Antibody side chains at the surface of a ubiquitin-like domain

An arginine, with its long aliphatic stem and charged tip, sat beside a glutamate on one loop of the target, a bacterial ubiquitin-like domain-containing protein. The site also took in a strand surface and a glycine-rich tail ending in phenylalanine. The binder was an antibody Fv with a heavy chain (HC) and a light chain (LC), each numbered sequentially.

Target: MNQHQHDSQNKMHLTILVDGIPKEEDFVSNLKVEEVIKMLLPPGEKQNWEKYILSDRENKLDTSKSLEDNGVKENDVLSLTQKDGGGGHLDF

Starting Fv: VH: QVQLVQSGAEVKKPGSSVKVSCKASGGTFRNYPVSWVRQAPGQGLEWMGGILPILGTTNYAQKFQGRVTITADESTSTAYMELSSLRSEDTAVYYCAREAGPAGSVPEGMGVWGQGTLVTVSS VL: AIRMTQSPSSVSASVGDRVTITCRASQGLFRLLAWYQQKPGRAPKLLISTASYLHSGVPSRFSGGGSGRGFTLTISSLQLEDFATYYCQQTYSLPYTFGQGTKVEIK

Backbone model:
């Protein structure tokens, strides 16, 4: 199919710390945060997406809004953590 | 908002130990990592180690492993760094610094710094 | 431990000059790098986190860029209060490590 459709869309390049492990990913900027979380989880964990929080620094993102509607910008560094887990952090 | 106040300057003899305190006020202590960073006269910054107060877990730079002990007291919001077997090359200003964000957030670096404590090691 | 190397070690500049400081890492950091300013007799001040995020109260003439192993701090129009030593620091893994510093001094 036609690849050029997505090459020129409003994509943003992000770094996501998944349990403290950095991953680089491109996302369409109007993609809902819920879908971003699902994309970042392994297949067996996607159904548990509601257990996770995507954060831009200390600001927890609204999962019903898009990346851009949450104010996420090109080259932002985000963190994906479990709501009741230890979270991604440097080992102290 | 948060402020870090360190104990005063010390003069020590080689072979002795020093313990520097770092009291946090006006902000959250327990869930923010606290680091210790030193700077010898005219030299750069050197990370020694750090602690996450709520867990009491530490990490030390290899150079200081076995000589440095970092602790925290949540009840007084105070972190401590003890350096043993002092040598003349340990003469430096010792800083405590709190991470800009809490444990588990994106590591932003050290957002709040104490005023520094000069430790002079001489015979 | 991750080795951080700054260049230049020092720069002589005039007010209004554009100054660029480079920081290189011995391994990839993604964007997990901070910049500090330190004036003599003072504690360091955090300027930039995650390569390019400018902290509140830091003048907009400061900017950061880069990812992976190469990073820059740029001062677009140097002011008198910017004469200081600047340090990069990787926030990618423990132990944290700093660059050796870059002294920006008046010409």
């Amino acid at each position: 199919m036609n690849q050029h459709q997505h090459d020129s869309q409003n994509k943003m390049h992000l770094t996501i710390l998944v349990d403290g492990i950095p991953k680089e990913e491109d996302f369409v900027s109007n993609l809902k945060v819920e879908e971003v979380i699902k994309m970042l989880l392994p297949p067996g964990e996607k159904q548990n997406w509601e257990k996770y929080i995507l954060s831009d620094r200390e600001n927890k993102l609204d999962t019903s809004k898009s990346l851009e509607d949450n104010g996420v910008k090109e080259n932002d560094v985000l963190s994906l953590t479990q709501k009741d887990g230890g979270g991604g952090h440097l080992d102290f | 908002q948060v402020q870090l106040v360190q104990s005063g300057a010390e003069v020590k003899k080689p072979g002795s130990s020093v313990k520097v305190s770092c009291k946090a006020s006006g902000g959250t202590f327990r869930n923010y990592p606290v680091s210790w960073v030193r700077q010898a006269p005219g030299q750069g910054l050197e990370w020694m180690g750090g602690i996450l107060p709520i867990l009491g877990t530490t990490n030390y730079a290899q150079k200081f492993q076995g000589r440095v002990t970092i602790t925290a007291d949540e009840s007084t919001s105070t972190a401590y760094m003890e350096l043993s077997s002092l040598r003349s090359e340990d003469t430096a200003v010792y800083y405590c610094a709190r991470e800009a964000g809490p444990a588990g957030s994106v590591p932003e670096g050290m957002g709040v710094w104490g005023q520094g404590t000069l430790v002079t090691v001489s015979s | 431990a991750i080795r951080m190397t700054q260049s230049p070690s020092s720069v002589s500049a005039s007010v209004g000059d554009r100054v660029t400081i480079t920081c290189r890492a011995s391994q990839g950091l993604f964007r997990l790098l901070a910049w500090y300013q330190q004036k003599p007799g003072r504690a360091p001040k955090l300027l930039i986190s995650t390569a390019s995020y400018l902290h509140s109260g830091v003048p907009s003439r400061f900017s950061g860029g880069g990812s992976g192993r190469g990073f820059t701090l740029t001062i677009s129009s140097l002011q008198l209060e910017d004469f200081a030593t600047y340090y990069c620091q990787q926030t990618y893994s423990l132990p944290y490590t700093f660059g050796q510093g870059t002294k920006v001094e008046i010409k």

Every structure, and every verdict that binding rose, fell or held, came from computation rather than measurement.

In the starting model, HC Val106 of CDR-H3 rested on the target's Leu17, Val77, Leu78 and Ser79, while HC Glu108 formed a salt bridge with target Arg57. Target Phe92, at the tail's end, lay against HC Pro33, HC Asn59 and LC Leu94. Each design was built on the best one so far, called the reference, and compared with it.

The first design carried HC G104D and scored far below the reference. HC Gly104, in CDR-H3, had lightly touched target Ser79, Thr81, Gly88 and His89. The variant could not be placed reliably on the target, so any explanation was an inference: a side chain may not have fitted there, or the loop may have needed glycine's backbone freedom.

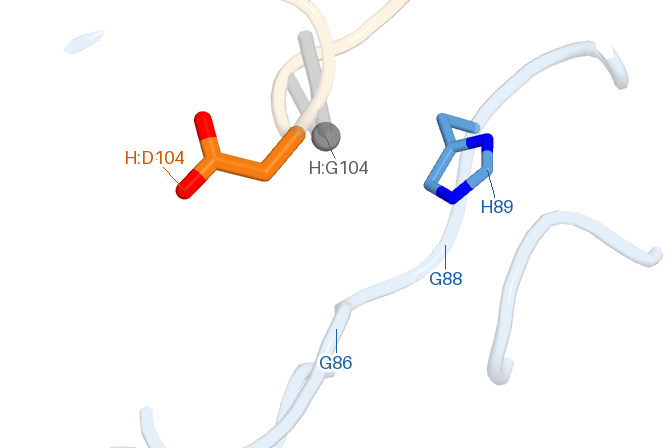
HC G104D is overlaid on the reference pose near target Gly86, Gly88 and His89, with the old side chain gray, the new one orange and target residues blue. In every panel, a dashed line is a polar contact in that particular model; the text follows the consensus of the predictions, so the two can differ.

With HC G50E, computed binding went down sharply. This CDR-H2 glycine had just grazed target Phe92, and the glutamate version gave no dependable model of the complex. A larger, charged group plausibly crowded the space beside the aromatic ring.

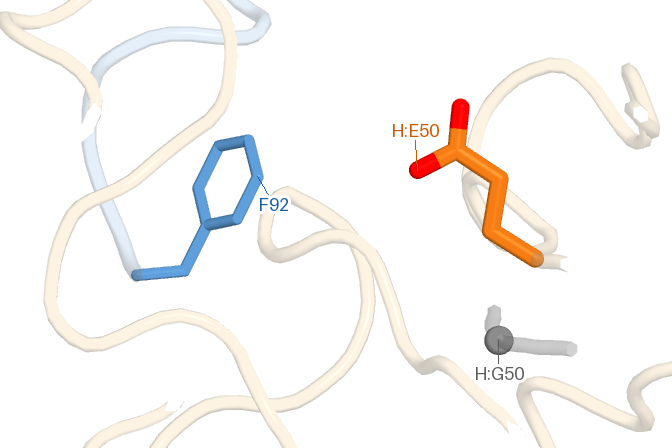
HC G50E is shown with target Phe92.

LC F30L together with LC S49G was predicted to bind far more weakly. LC Phe30, in CDR-L1, had covered target Thr15, Pro22, Lys23 and Glu24, whereas the framework residue LC Ser49 only brushed target Arg57. No trustworthy pose emerged. Leucine lacks the flat face that suits stacking on proline, but either mutation could have been responsible.

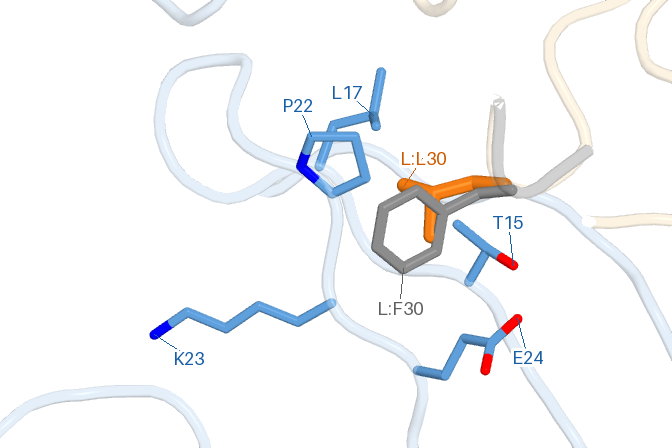
LC F30L is overlaid on the reference pose beside target Thr15, Leu17, Pro22, Lys23 and Glu24.

LC R31S was expected to reduce affinity greatly. The CDR-L1 arginine had donated a hydrogen bond to the backbone of target Asn75 and lain against Asn75 and Val77. The variant's placement was uncertain, but serine was probably too short to do either job.

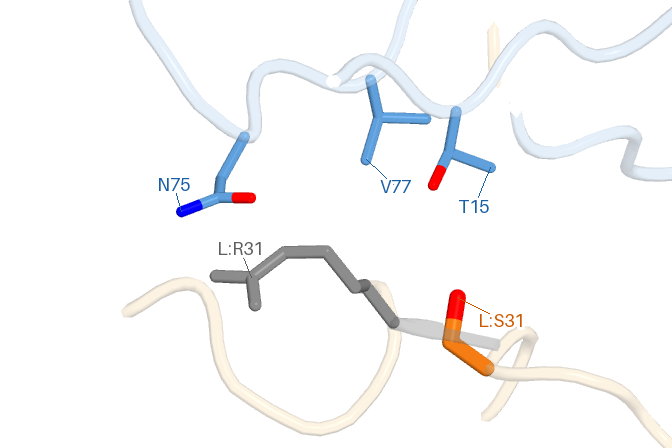
LC R31S is shown with target Thr15, Asn75 and Val77.

Combining HC G104Y with LC L94K was predicted to destabilize the complex severely, and left no convincing binding geometry. Tyrosine put a large ring where HC Gly104 had approached the target, and lysine put a charge where LC Leu94, in CDR-L3, had met the hydrophobic target residues Leu90 and Phe92. The result agreed with a need for glycine at HC 104, without isolating it.

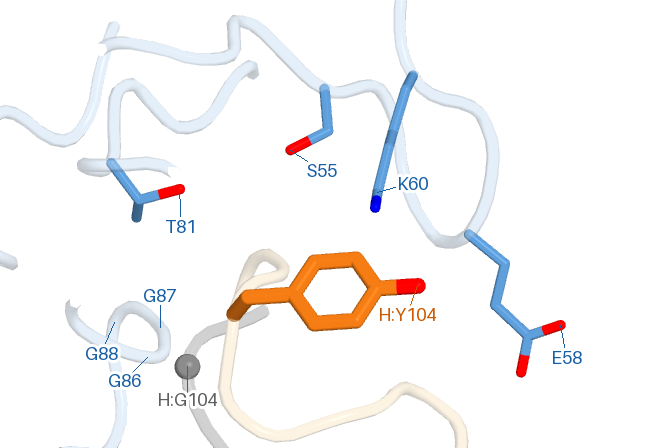
HC G104Y is shown among target Ser55, Glu58, Lys60, Thr81 and Gly86 to Gly88.

The pair HC N59K and HC V106L also scored far below the reference. HC Asn59, in CDR-H2, had leaned on target Phe92, and HC Val106 had occupied the strand patch around target Leu17 and Val77. Leucine may have overfilled that patch, or lysine may have disturbed the tail. With no reliable pose, the question stayed open.

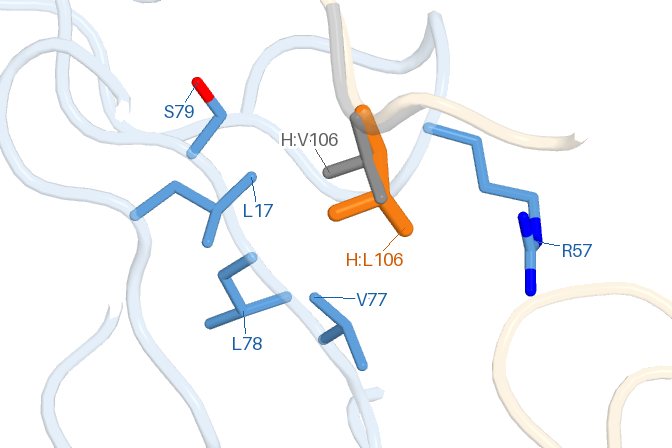
HC V106L is overlaid on the reference pose against target Leu17, Arg57, Val77, Leu78 and Ser79.

Computed binding fell steeply for LC T50S plus LC Y53F, both in CDR-L2. LC Thr50 had hydrogen-bonded to target Arg57 and touched Val77, while LC Tyr53 lay along Arg57. The mutations removed only a methyl and a hydroxyl, yet the complex could no longer be modelled with confidence. Even conservative changes could evidently matter here, though neither was tested alone.

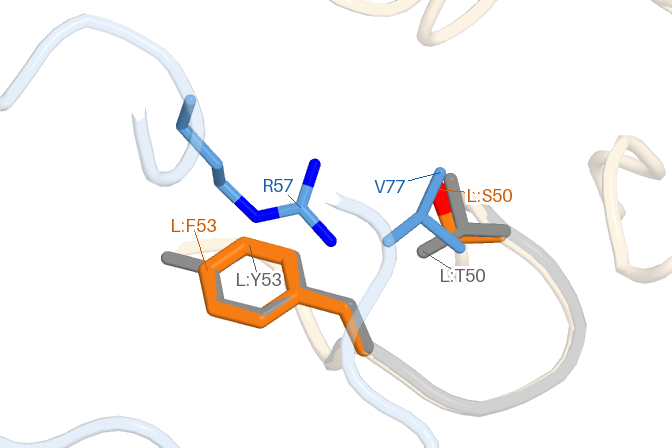
LC T50S and LC Y53F are overlaid on the reference pose near target Arg57 and Val77.

HC S105G with LC Y92L was predicted to bind more tightly and became the reference. At HC 105, in CDR-H3, a faint contact with target Arg57 gave way to one with Ser79. In CDR-L3, LC Leu92 sat on target Pro22 as the tyrosine had. HC Val106 gained target Arg57 but lost Leu17, LC Arg31 left target Val77, and the HC Glu108 salt bridge disappeared. These shifts did not explain the improvement, and the credit belonged to the pair.

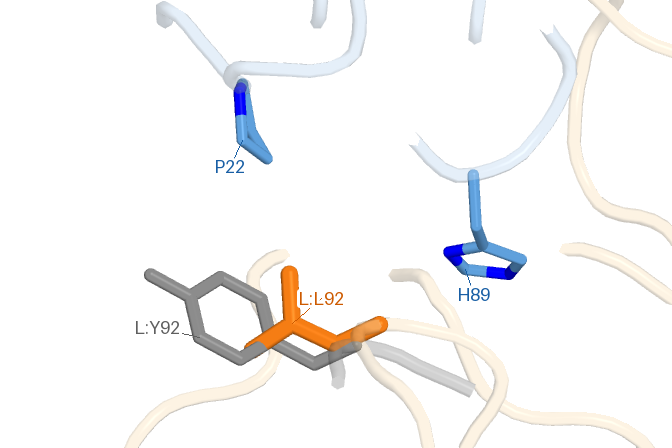
LC Y92L is shown with target Pro22 and His89.

HC N59F left computed binding about the same and was not kept. Phenylalanine lay against target Phe92 just as asparagine had, and the salt bridge from HC Glu108 to target Arg57 returned. An aromatic partner for the tail was apparently tolerated here without being an advantage.

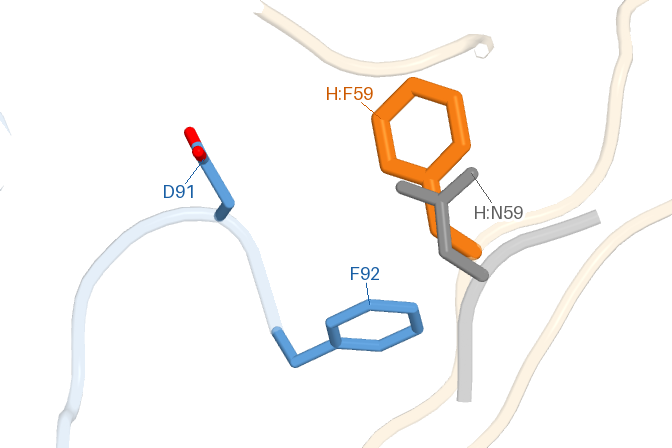
HC N59F is shown beside target Asp91 and Phe92.

The design with LC F30N was predicted to bind much more weakly. In the reference, the ring had rested on target Pro22 and Glu24; with asparagine, no credible pose was found. Since this mutation came alone, it showed that the position mattered, probably because a small polar amide could not replace a broad nonpolar face.

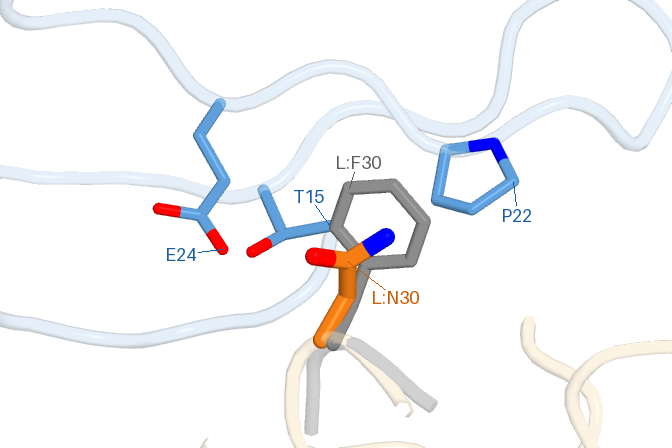
LC F30N is shown with target Thr15, Pro22 and Glu24.

LC F30Y paired with LC Y53K was expected to reduce affinity. LC Tyr30 preserved the contacts with target Pro22 and Glu24 and added Thr15. LC Lys53, however, replaced a ring lying along target Arg57 with a positive charge close to it. Repulsion was the likelier cause, although a cost from the new hydroxyl at LC 30 could not be excluded.

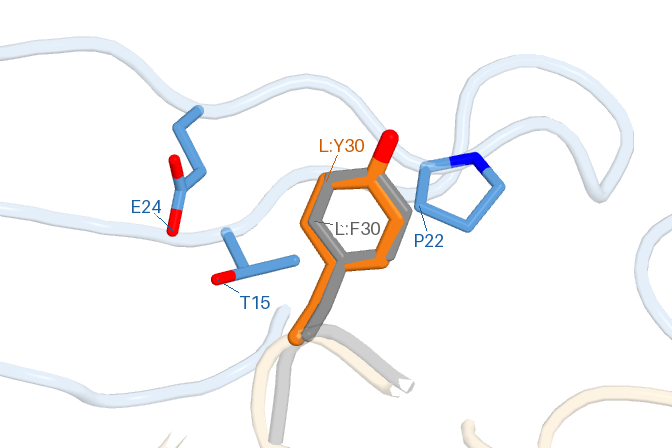
LC F30Y is shown against target Thr15, Pro22 and Glu24.

HC I51D with LC T50R scored far below the reference and yielded no dependable pose. HC Ile51, in CDR-H2, had only skimmed target Phe92, and LC Thr50 had sat on target Val77. Aspartate may have unsettled the antibody's own packing, while arginine brought bulk and like charge near target Arg57. Their effects could not be separated.

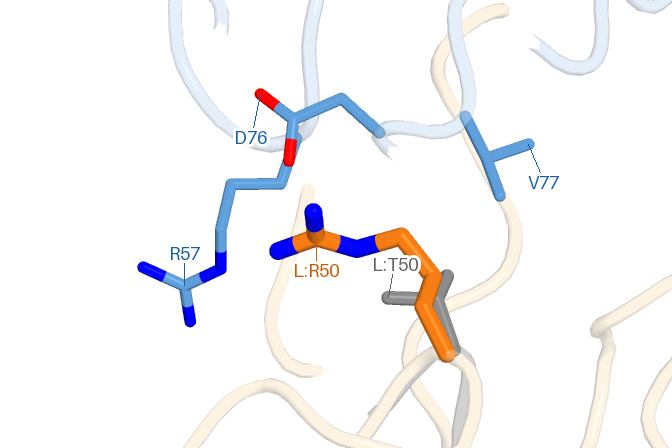
LC T50R is shown near target Arg57, Asp76 and Val77.

HC A103V was predicted to stabilize the complex and was carried forward. The CDR-H3 alanine had made no consistent contact, whereas valine just reached target Gly88 and His89. The added contact was light, so the branched side chain may also have helped by restricting the loop's shape.

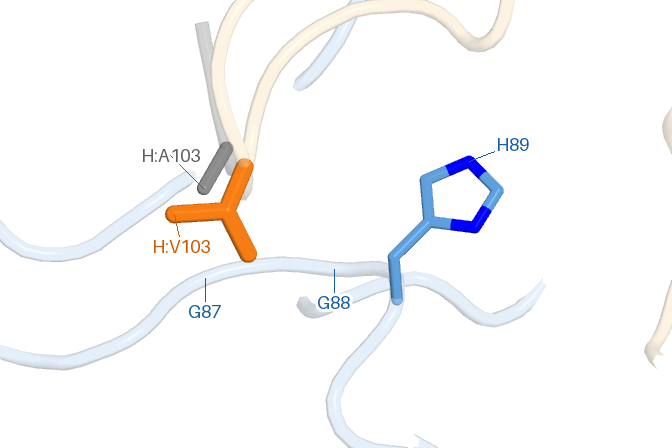
HC A103V is shown beside target Gly87, Gly88 and His89.

Computed binding went up with HC G101L, which joined the reference. Glycine at this CDR-H3 position had no lasting contact, but leucine settled against target Arg57 and Glu58, presumably using the aliphatic stems of these charged residues. LC Tyr53 gained a hydrogen bond to target Arg57 and LC Arg31 regained target Val77, while HC Val106 moved off Arg57.

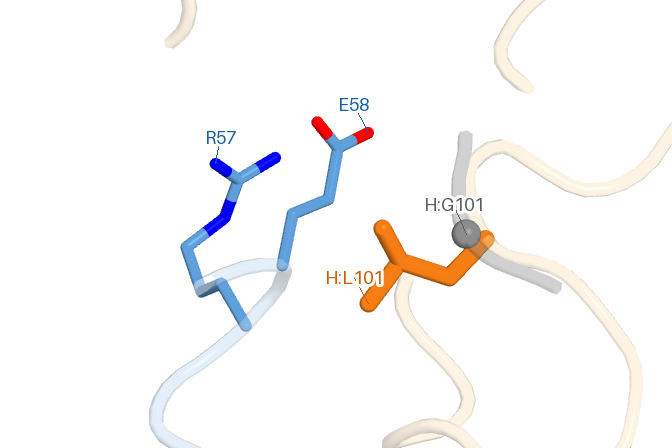
HC G101L is shown with target Arg57 and Glu58.

HC G50S was predicted to bind more weakly than the reference. Serine lost glycine's glancing contact with target Phe92, which now met HC Val103, and the backbone hydrogen bond from HC Gly104 to target Ser79 vanished. Taken with the glutamate result, this suggested that HC 50 had little room for even a small polar side chain.

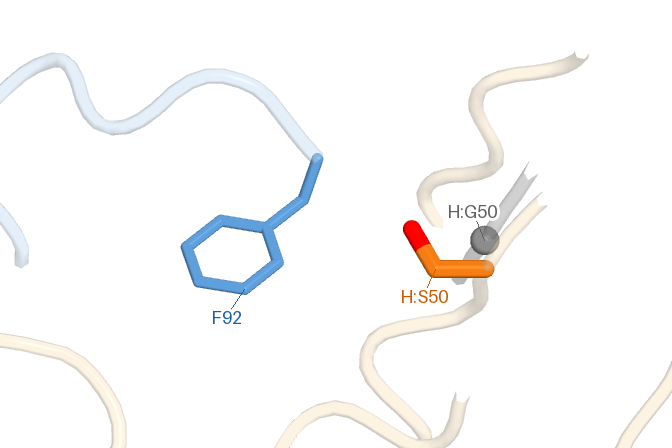
HC G50S is shown with target Phe92.

HC P33V scored about level with the reference and was not adopted. Valine took over the CDR-H1 proline's contact with target Phe92, while LC Leu94 lost touch with target Asp91. Either compact nonpolar side chain seemed to serve.

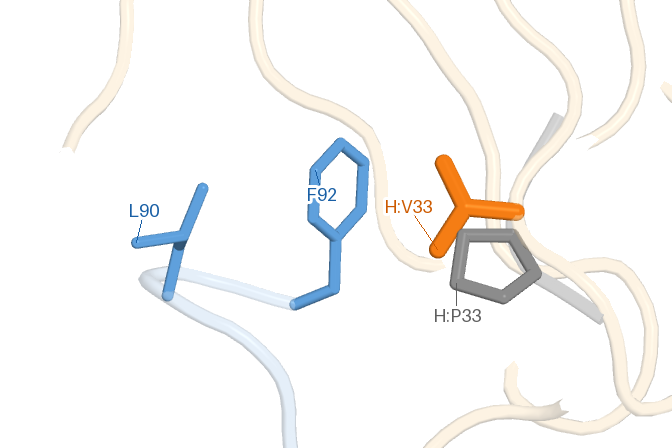
HC P33V is shown near target Leu90 and Phe92.

The best design overall carried HC G101L, HC A103V, HC S105G and LC Y92L. It scored far above the starting Fv, with moderate confidence in its modelled interface, which again included the HC Glu108 salt bridge and the contact between HC Val106 and target Leu17.

Its sequence: VH: QVQLVQSGAEVKKPGSSVKVSCKASGGTFRNYPVSWVRQAPGQGLEWMGGILPILGTTNYAQKFQGRVTITADESTSTAYMELSSLRSEDTAVYYCAREALPVGGVPEGMGVWGQGTLVTVSS VL: AIRMTQSPSSVSASVGDRVTITCRASQGLFRLLAWYQQKPGRAPKLLISTASYLHSGVPSRFSGGGSGRGFTLTISSLQLEDFATYYCQQTLSLPYTFGQGTKVEIK

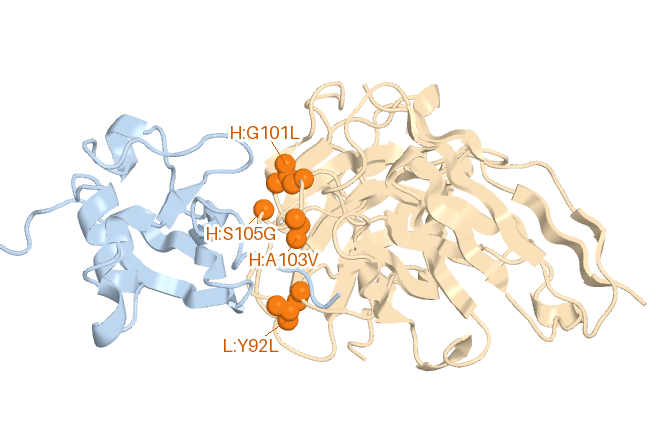
The whole final complex is shown with the target pale blue, the binder pale orange and the side chains that differ from the start as orange spheres.

The predictions favored surrounding target Arg57 with nonpolar packing from HC Leu101, a ring and hydroxyl from LC Tyr53, and an opposite charge from HC Glu108. On the strands they favored an aromatic LC Phe30 over target Pro22, with LC Leu92 alongside, and a long hydrogen-bond donor, LC Arg31, reaching target Asn75. Compact, branched HC Val106 and LC Thr50 remained beside target Val77, although their replacements were tested only in pairs. Along the tail, the models preferred HC Val103 at target Gly88 and His89, and retained nonpolar HC Pro33, HC Leu52 and LC Leu94 around target Phe92. They argued against adding side chains at HC Gly50 or HC Gly104, against small polar residues at LC 30 or LC 31, and, more tentatively, against new positive charge beside target Arg57.